Target, a bacterial thioredoxin-dependent peroxiredoxin: MLVSIGDKAADFFLPTQDKGEGTLKALQGKWVLLYFYPRDHTVGCTAEAKNFNDLQAAFKALDVVIIGVSTDDTASHERFKKKHALTFALIADVDSHICKQYGVWVEKSFLGKKYMGIQRSTFLIDKEGSIAFIWPKVRVSKHAEEVLAKIKAMV

Starting minibinder: MYLELVVNVPASVERQTAVESYIFLEPLLWFLGAGKYIEEMIHIGARQARYRFKKEAVEKIRNILEEVKELFEKYLKEKNLPIKISIEERNN

The two are predicted to dock like this:
Amino acid sequence: MLVSIGDKAADFFLPTQDKGEGTLKALQGKWVLLYFYPRDHTVGCTAEAKNFNDLQAAFKALDVVIIGVSTDDTASHERFKKKHALTFALIADVDSHICKQYGVWVEKSFLGKKYMGIQRSTFLIDKEGSIAFIWPKVRVSKHAEEVLAKIKAMV
Amino acid sequence: MYLELVVNVPASVERQTAVESYIFLEPLLWFLGAGKYIEEMIHIGARQARYRFKKEAVEKIRNILEEVKELFEKYLKEKNLPIKISIEERNN
């Protein structure tokens, strides 16, 4: 299913590590920066996560909650967060269910061989739970700054 | 004995260009079947990366890692980047 600007964001459960956060829907009233990345611990995904983390004070000042999603398990996410001092939530979408709901679980090809994986993407979800903007094919360079600038233009 | 894939990025390579190079390289590891045998990934920013593989996987992944290295070297040549990649045998 295609996800478009204006659609209600598909709901899902958040990590239970923090009390009071049940589902994405419960975050209505705040902006949600929902980004999908292929894999913990890789240089590219580490750079992206650290870039968002470095700007977290600016995002928090705009009432934005950052959530990252990959198919890595919770043990991997905990190690990844600890190693790089990441403070935002990482969702363990081990069965790719959330990725499929957001249309980011795609067929990739290399040298004529095909595999399924996460297309690096970012969704901006407004305070009413609707998709406000989509970056469907993210390049890590300056992406966090670009997202911050986009949110500033919308508030 | 285990294998490591090692990438070294000289200071002359701009940081974002280095990050983009890893974004090309790292999916190859899973696509070609070596990624599931990674025991540890060690990074010094974008300047160096080491991908340590499980000891029991050496015979399974040796040829895969040679293919990964060859493909990455082709990418580096096309981009005219002085980044180095090597496969190292380690005893521990």

All structures and outcomes here were computed rather than measured, and real binding may differ.

## Mutant 1: Q16N and E20L

Predicted binding to the target after Q16N and E20L was reduced. In the starting design, which served as the reference, Q16 on the binder's first helix rested against target S141, and E20 formed a salt bridge with target R139. The mutant could not be placed reliably on the target. Leucine cannot pair with arginine's charge, a plausible cause, although the two changes were not separated.

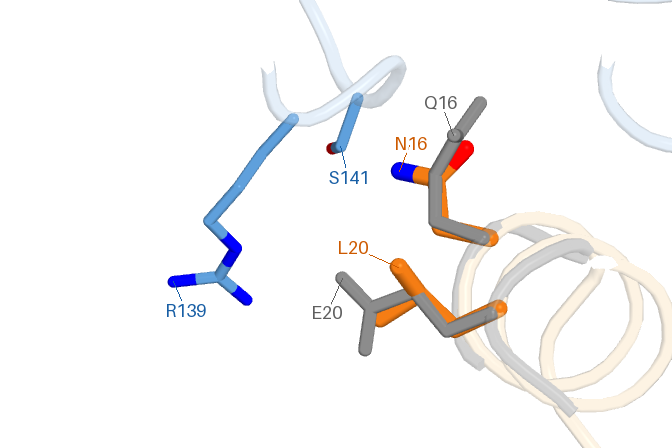
Q16N and E20L overlaid on the earlier design's pose near target R139 and S141, with old side chains gray, new ones orange and target residues blue. In every panel, a dashed line is a polar contact in that particular model; the text goes by what most predictions agree on, which may be fewer bonds.

## Mutant 2: Y22I and M41N

The form carrying Y22I and M41N was predicted to perform worse than the reference. Binder Y22 had leaned on target V43, while M41, on the second strand, touched target H41 and T42 and made a backbone hydrogen bond to target K83. No dependable complex emerged. Both replacements may have offered too little nonpolar surface within reach of the target.

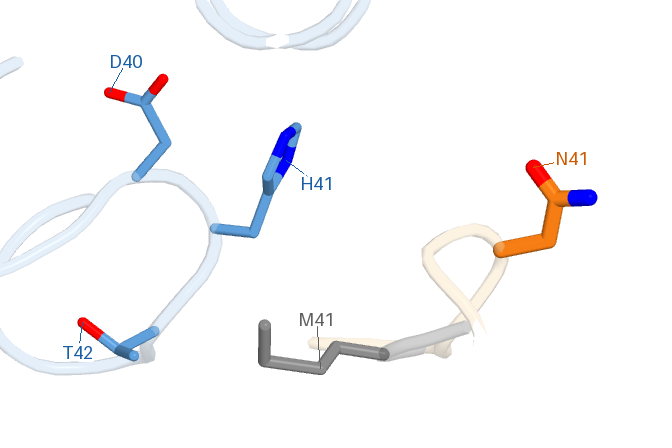
M41N superimposed on the earlier design's pose, with target D40, H41 and T42.

## Mutant 3: E20L and Y51H

Introduced into the binder, E20L and Y51H lowered the computed affinity. Binder Y51, on the third strand, had only grazed target V43, whereas E20 had paired with target R139. The mutant's placement was uncertain, but a second setback involving E20L suggested that the charge mattered.

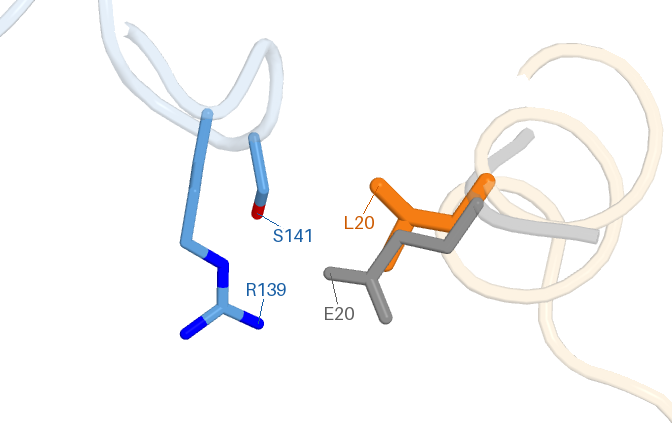
E20L laid over the earlier design's pose, beside target R139 and S141.

## Mutant 4: Y22V

For the Y22V mutant, the predicted strength of binding shrank, and no clear binding arrangement was found. This single change isolated the binder tyrosine that had covered target V43. Valine is also hydrophobic, so the site probably needed the reach or broad face of the ring.

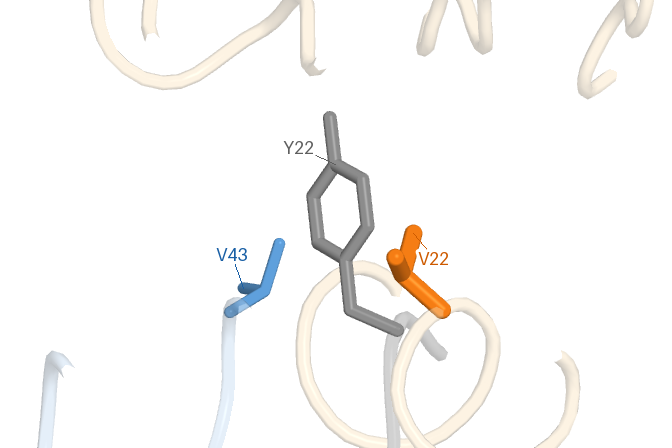
Y22V with target V43.

## Mutant 5: E20D and F24W

With E20D and F24W, the binder was expected to bind less well, and its position on the target was unresolved. Aspartate kept the charge of E20 but may have been too short to reach target R139. Tryptophan may equally have been too bulky where F24 had met target F110. The starting design remained the reference.

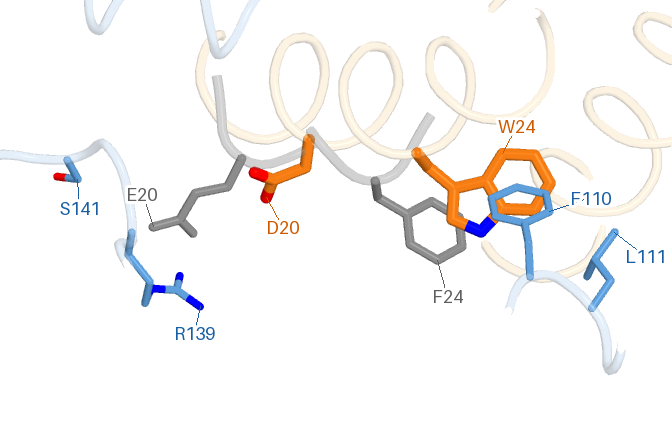
F24W and E20D with target F110, L111, R139 and S141.

## Mutant 6: R15E and V19Y

Modelled binding after R15E and V19Y was greatly improved. On the binder's first helix, R15 had lacked a steady partner, whereas E15 hydrogen-bonded to target S141. V19 had only brushed target G44, A47 and V140, but Y19 settled against V43, A47, V140 and S141, apparently filling space that valine left empty.

Binder Q16 also gained contact with target R139 and a hydrogen bond to the V140 backbone, while binder I23, W30 and F31 lost their packing against target G44, T42 and Y115, respectively. Neither change could be credited alone, and both were carried into the new reference.

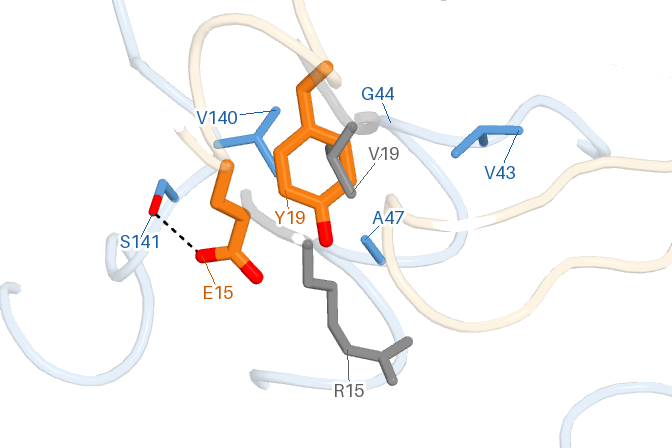
V19Y and R15E with target V43, G44, A47, V140 and S141.

## Mutant 7: Y22I and Y51V

The form with Y22I and Y51V performed far worse than the reference in the prediction. Both binder tyrosines had faced target V43, Y22 closely and Y51 marginally. The mutant gave no trustworthy complex, but losing the ring at position 22 was the likelier cause, given the result for Y22V.

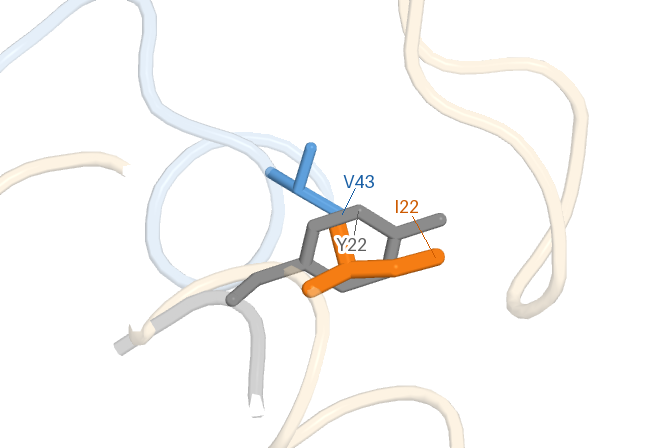
Y22I overlaid on the earlier design's pose, next to target V43.

## Mutant 8: E26D

Introducing E26D left the predicted affinity about the same. Like glutamate, aspartate at this first-helix position lay against target T42 and hydrogen-bonded to the backbone of target V43. Either length of acidic side chain seemed adequate, and the reference kept E26.

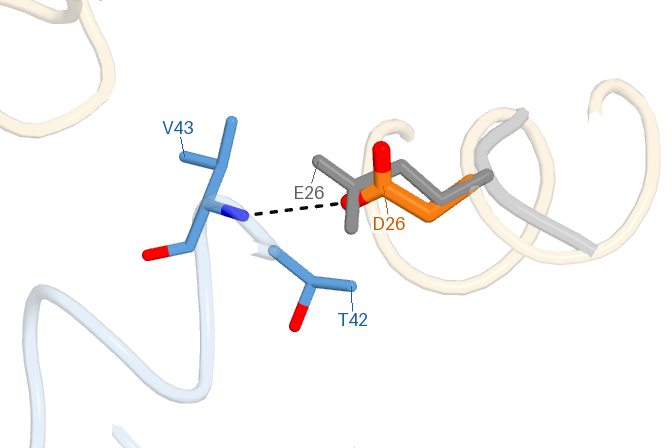
E26D with target T42 and V43.

## Mutant 9: E78K and I83L

For the mutant with E78K and I83L, the computed strength of binding held steady. Binder position 78 lay in the second helix and position 83 in a loop, and neither engaged the target consistently before or after. That probably explained the indifference even to a charge reversal. Neither change was kept.

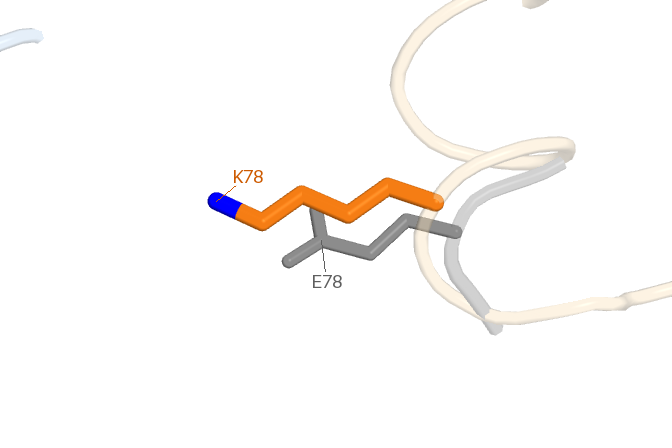
E78K, with no target residue near enough to be drawn.

## Mutant 10: F24L and E26K

As for F24L and E26K, the binder ended up with far weaker predicted binding and no reliable placement. Leucine removed the aromatic ring that had met target F110. Lysine put a positive hydrogen-bond donor where binder E26 had offered an acceptor to the backbone of target V43. Either change, or both, could have been responsible.

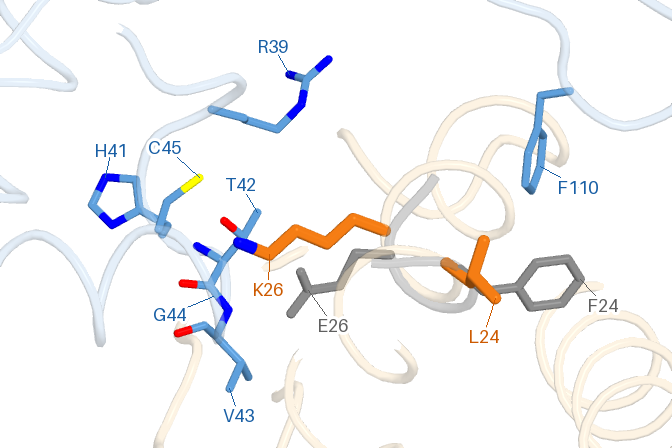
E26K and F24L laid over the earlier design's pose, with target R39, H41, T42, V43, G44, C45 and F110.

## Mutant 11: E15L and Y19G

Expected binding after E15L and Y19G was sharply reduced, and the mutant's contacts could not be established. Leucine could not reproduce the hydrogen bond from binder E15 to target S141. Glycine removed the whole side chain that had nestled among target V43, A47, V140 and S141, and it may also have loosened the binder's helix.

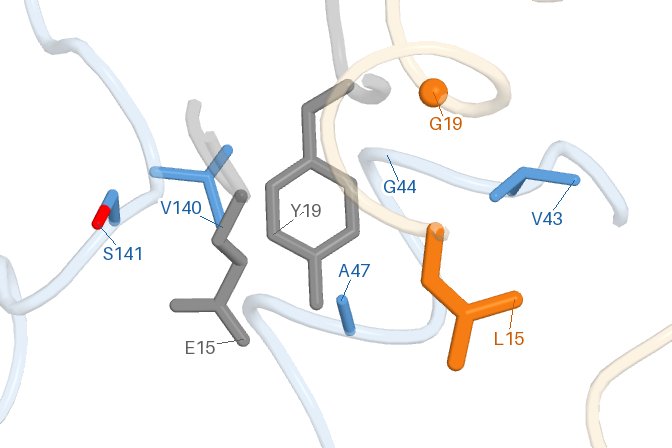
Y19G and E15L with target V43, G44, A47, V140 and S141.

## Mutant 12: H43A

The H43A form was predicted to perform better than the reference. Binder H43, on the second strand, had touched target V43 and T46, while alanine retained only V43. These contacts did not explain the gain, though a small nonpolar group may have fitted more easily than a polar ring. H43A became part of the reference.

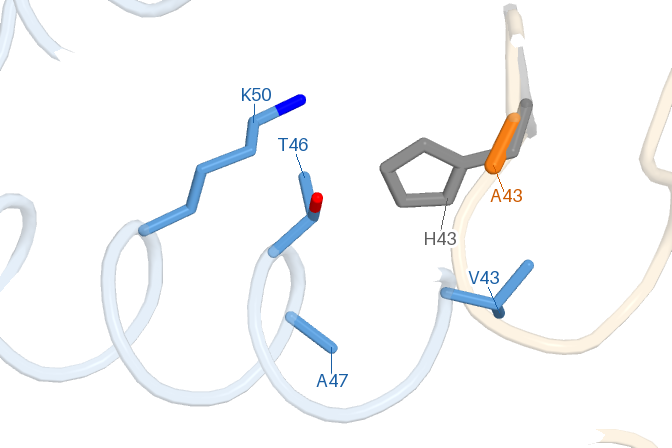
Binder change H43A with target V43, T46, A47 and K50.

## Mutant 13: Q16K

Placed in the binder, Q16K severely compromised the modelled affinity. Q16 had lain against target R139 and S141 and hydrogen-bonded to the backbone of V140 and S141. Lysine lost those bonds and brought a positive charge close to R139, probably causing repulsion.

Binder E15 also lost its hold on target S141, and binder Y19 parted from target V140. New contacts from binder I38, E39 and E40 to target H41, R79 and K83, respectively, evidently did not compensate.

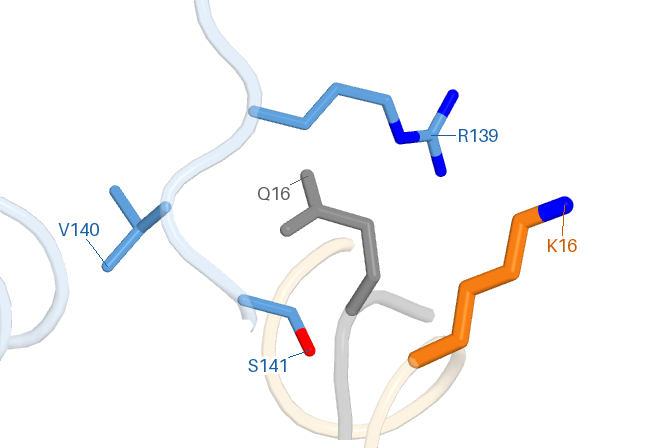
Q16K with target R139, V140 and S141.

## Mutant 14: Q16N and G45S

With Q16N and G45S, the predicted strength of binding persisted. Binder N16 preserved glutamine's contacts with target R139, V140 and S141, including the hydrogen bonds to the backbone, suggesting that the amide mattered more than its length. In a binder loop, G45 had scarcely reached target V43, and S45 found no stable partner. The reference stayed as it was.

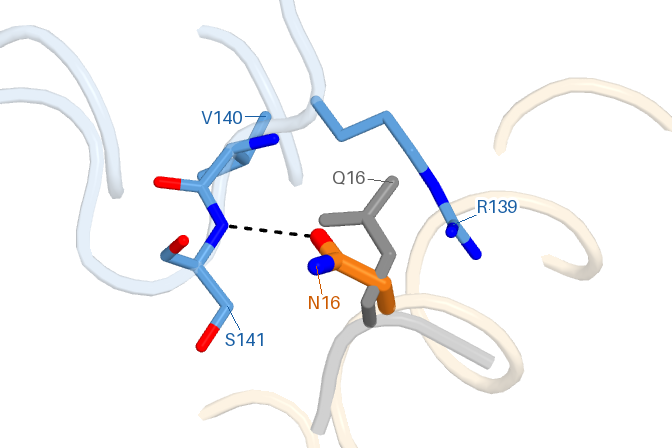
Q16N with target R139, V140 and S141.

## Mutant 15: Q16N and I23E

Given Q16N and I23E, the binder was predicted to bind better. N16 again kept glutamine's contacts. Further along the first helix, I23 had only skimmed target R120, but E23 formed a salt bridge with it. Binder E15 and F31 lost packing against target S141 and F110, respectively. Since Q16N had appeared neutral alongside G45S, the new charge pair was the likelier source of the gain, though I23E was not tested alone. Both changes entered the reference.

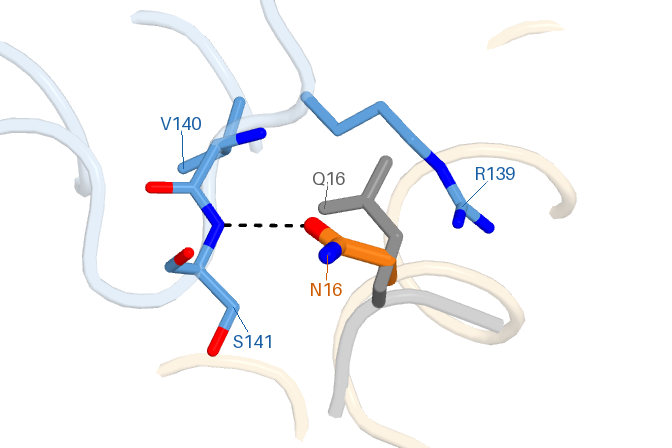
Q16N beside target R139, V140 and S141.

## Mutant 16: E15N

Computed binding after E15N was essentially unchanged. Binder E15 had hydrogen-bonded to target S141, which N15 only grazed, while binder F24 gained contact with target L111. The hydrogen bond therefore looked dispensable, hinting that Y19 had mattered more in mutant 6. The reference kept E15.

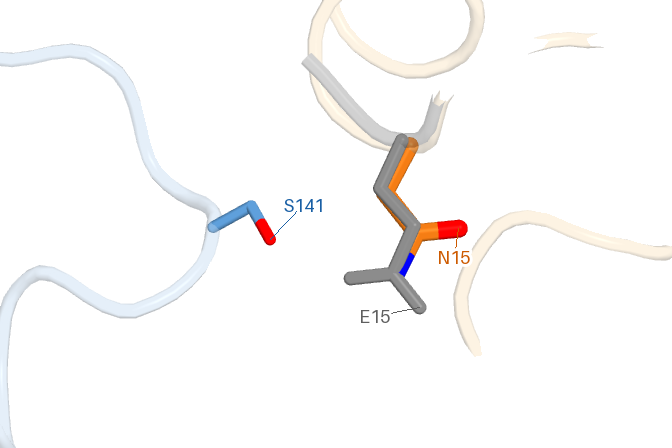
E15N with target S141.

## The final design

The best design was mutant 15, which carried R15E, Q16N, V19Y, I23E and H43A and was predicted to bind far better than the start.

Final sequence: MYLELVVNVPASVEENTAYESYEFLEPLLWFLGAGKYIEEMIAIGARQARYRFKKEAVEKIRNILEEVKELFEKYLKEKNLPIKISIEERNN

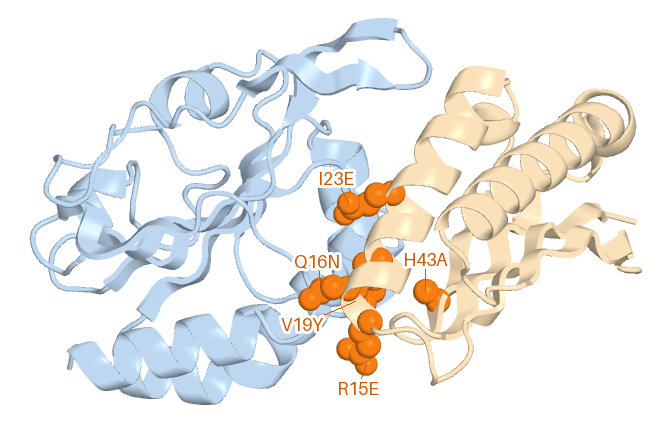
The whole final complex, with the target pale blue, the binder pale orange and side chains that differ from the start shown as orange spheres.

## What the predictions favored

The binder's first helix carried most of the modelled interface. The predictions favored large aromatic side chains at Y19 and Y22 around target V43, with Y19 also reaching target A47, V140 and S141. Binder F24, P27 and L28 supplied a nonpolar surface for target F110. On the binder's second strand, M41 lay against target T42 and V43, and alanine was preferred to histidine at position 43.

The favored polar pattern was largely acidic, with binder E20, E23 and E40 pairing with target R139, R120 and K83. The target's backbone was served by glutamine or asparagine at binder position 16 and by glutamate or aspartate at position 26. Position 15 accepted glutamate or asparagine.

The clearest things to avoid were a positive charge at binder position 16, beside target R139, and a small aliphatic residue in place of Y22. On the less direct evidence of paired changes, the predictions also disfavored stripping away Y19, shortening or neutralizing E20, replacing F24 with leucine or tryptophan, and reversing the charge at position 26.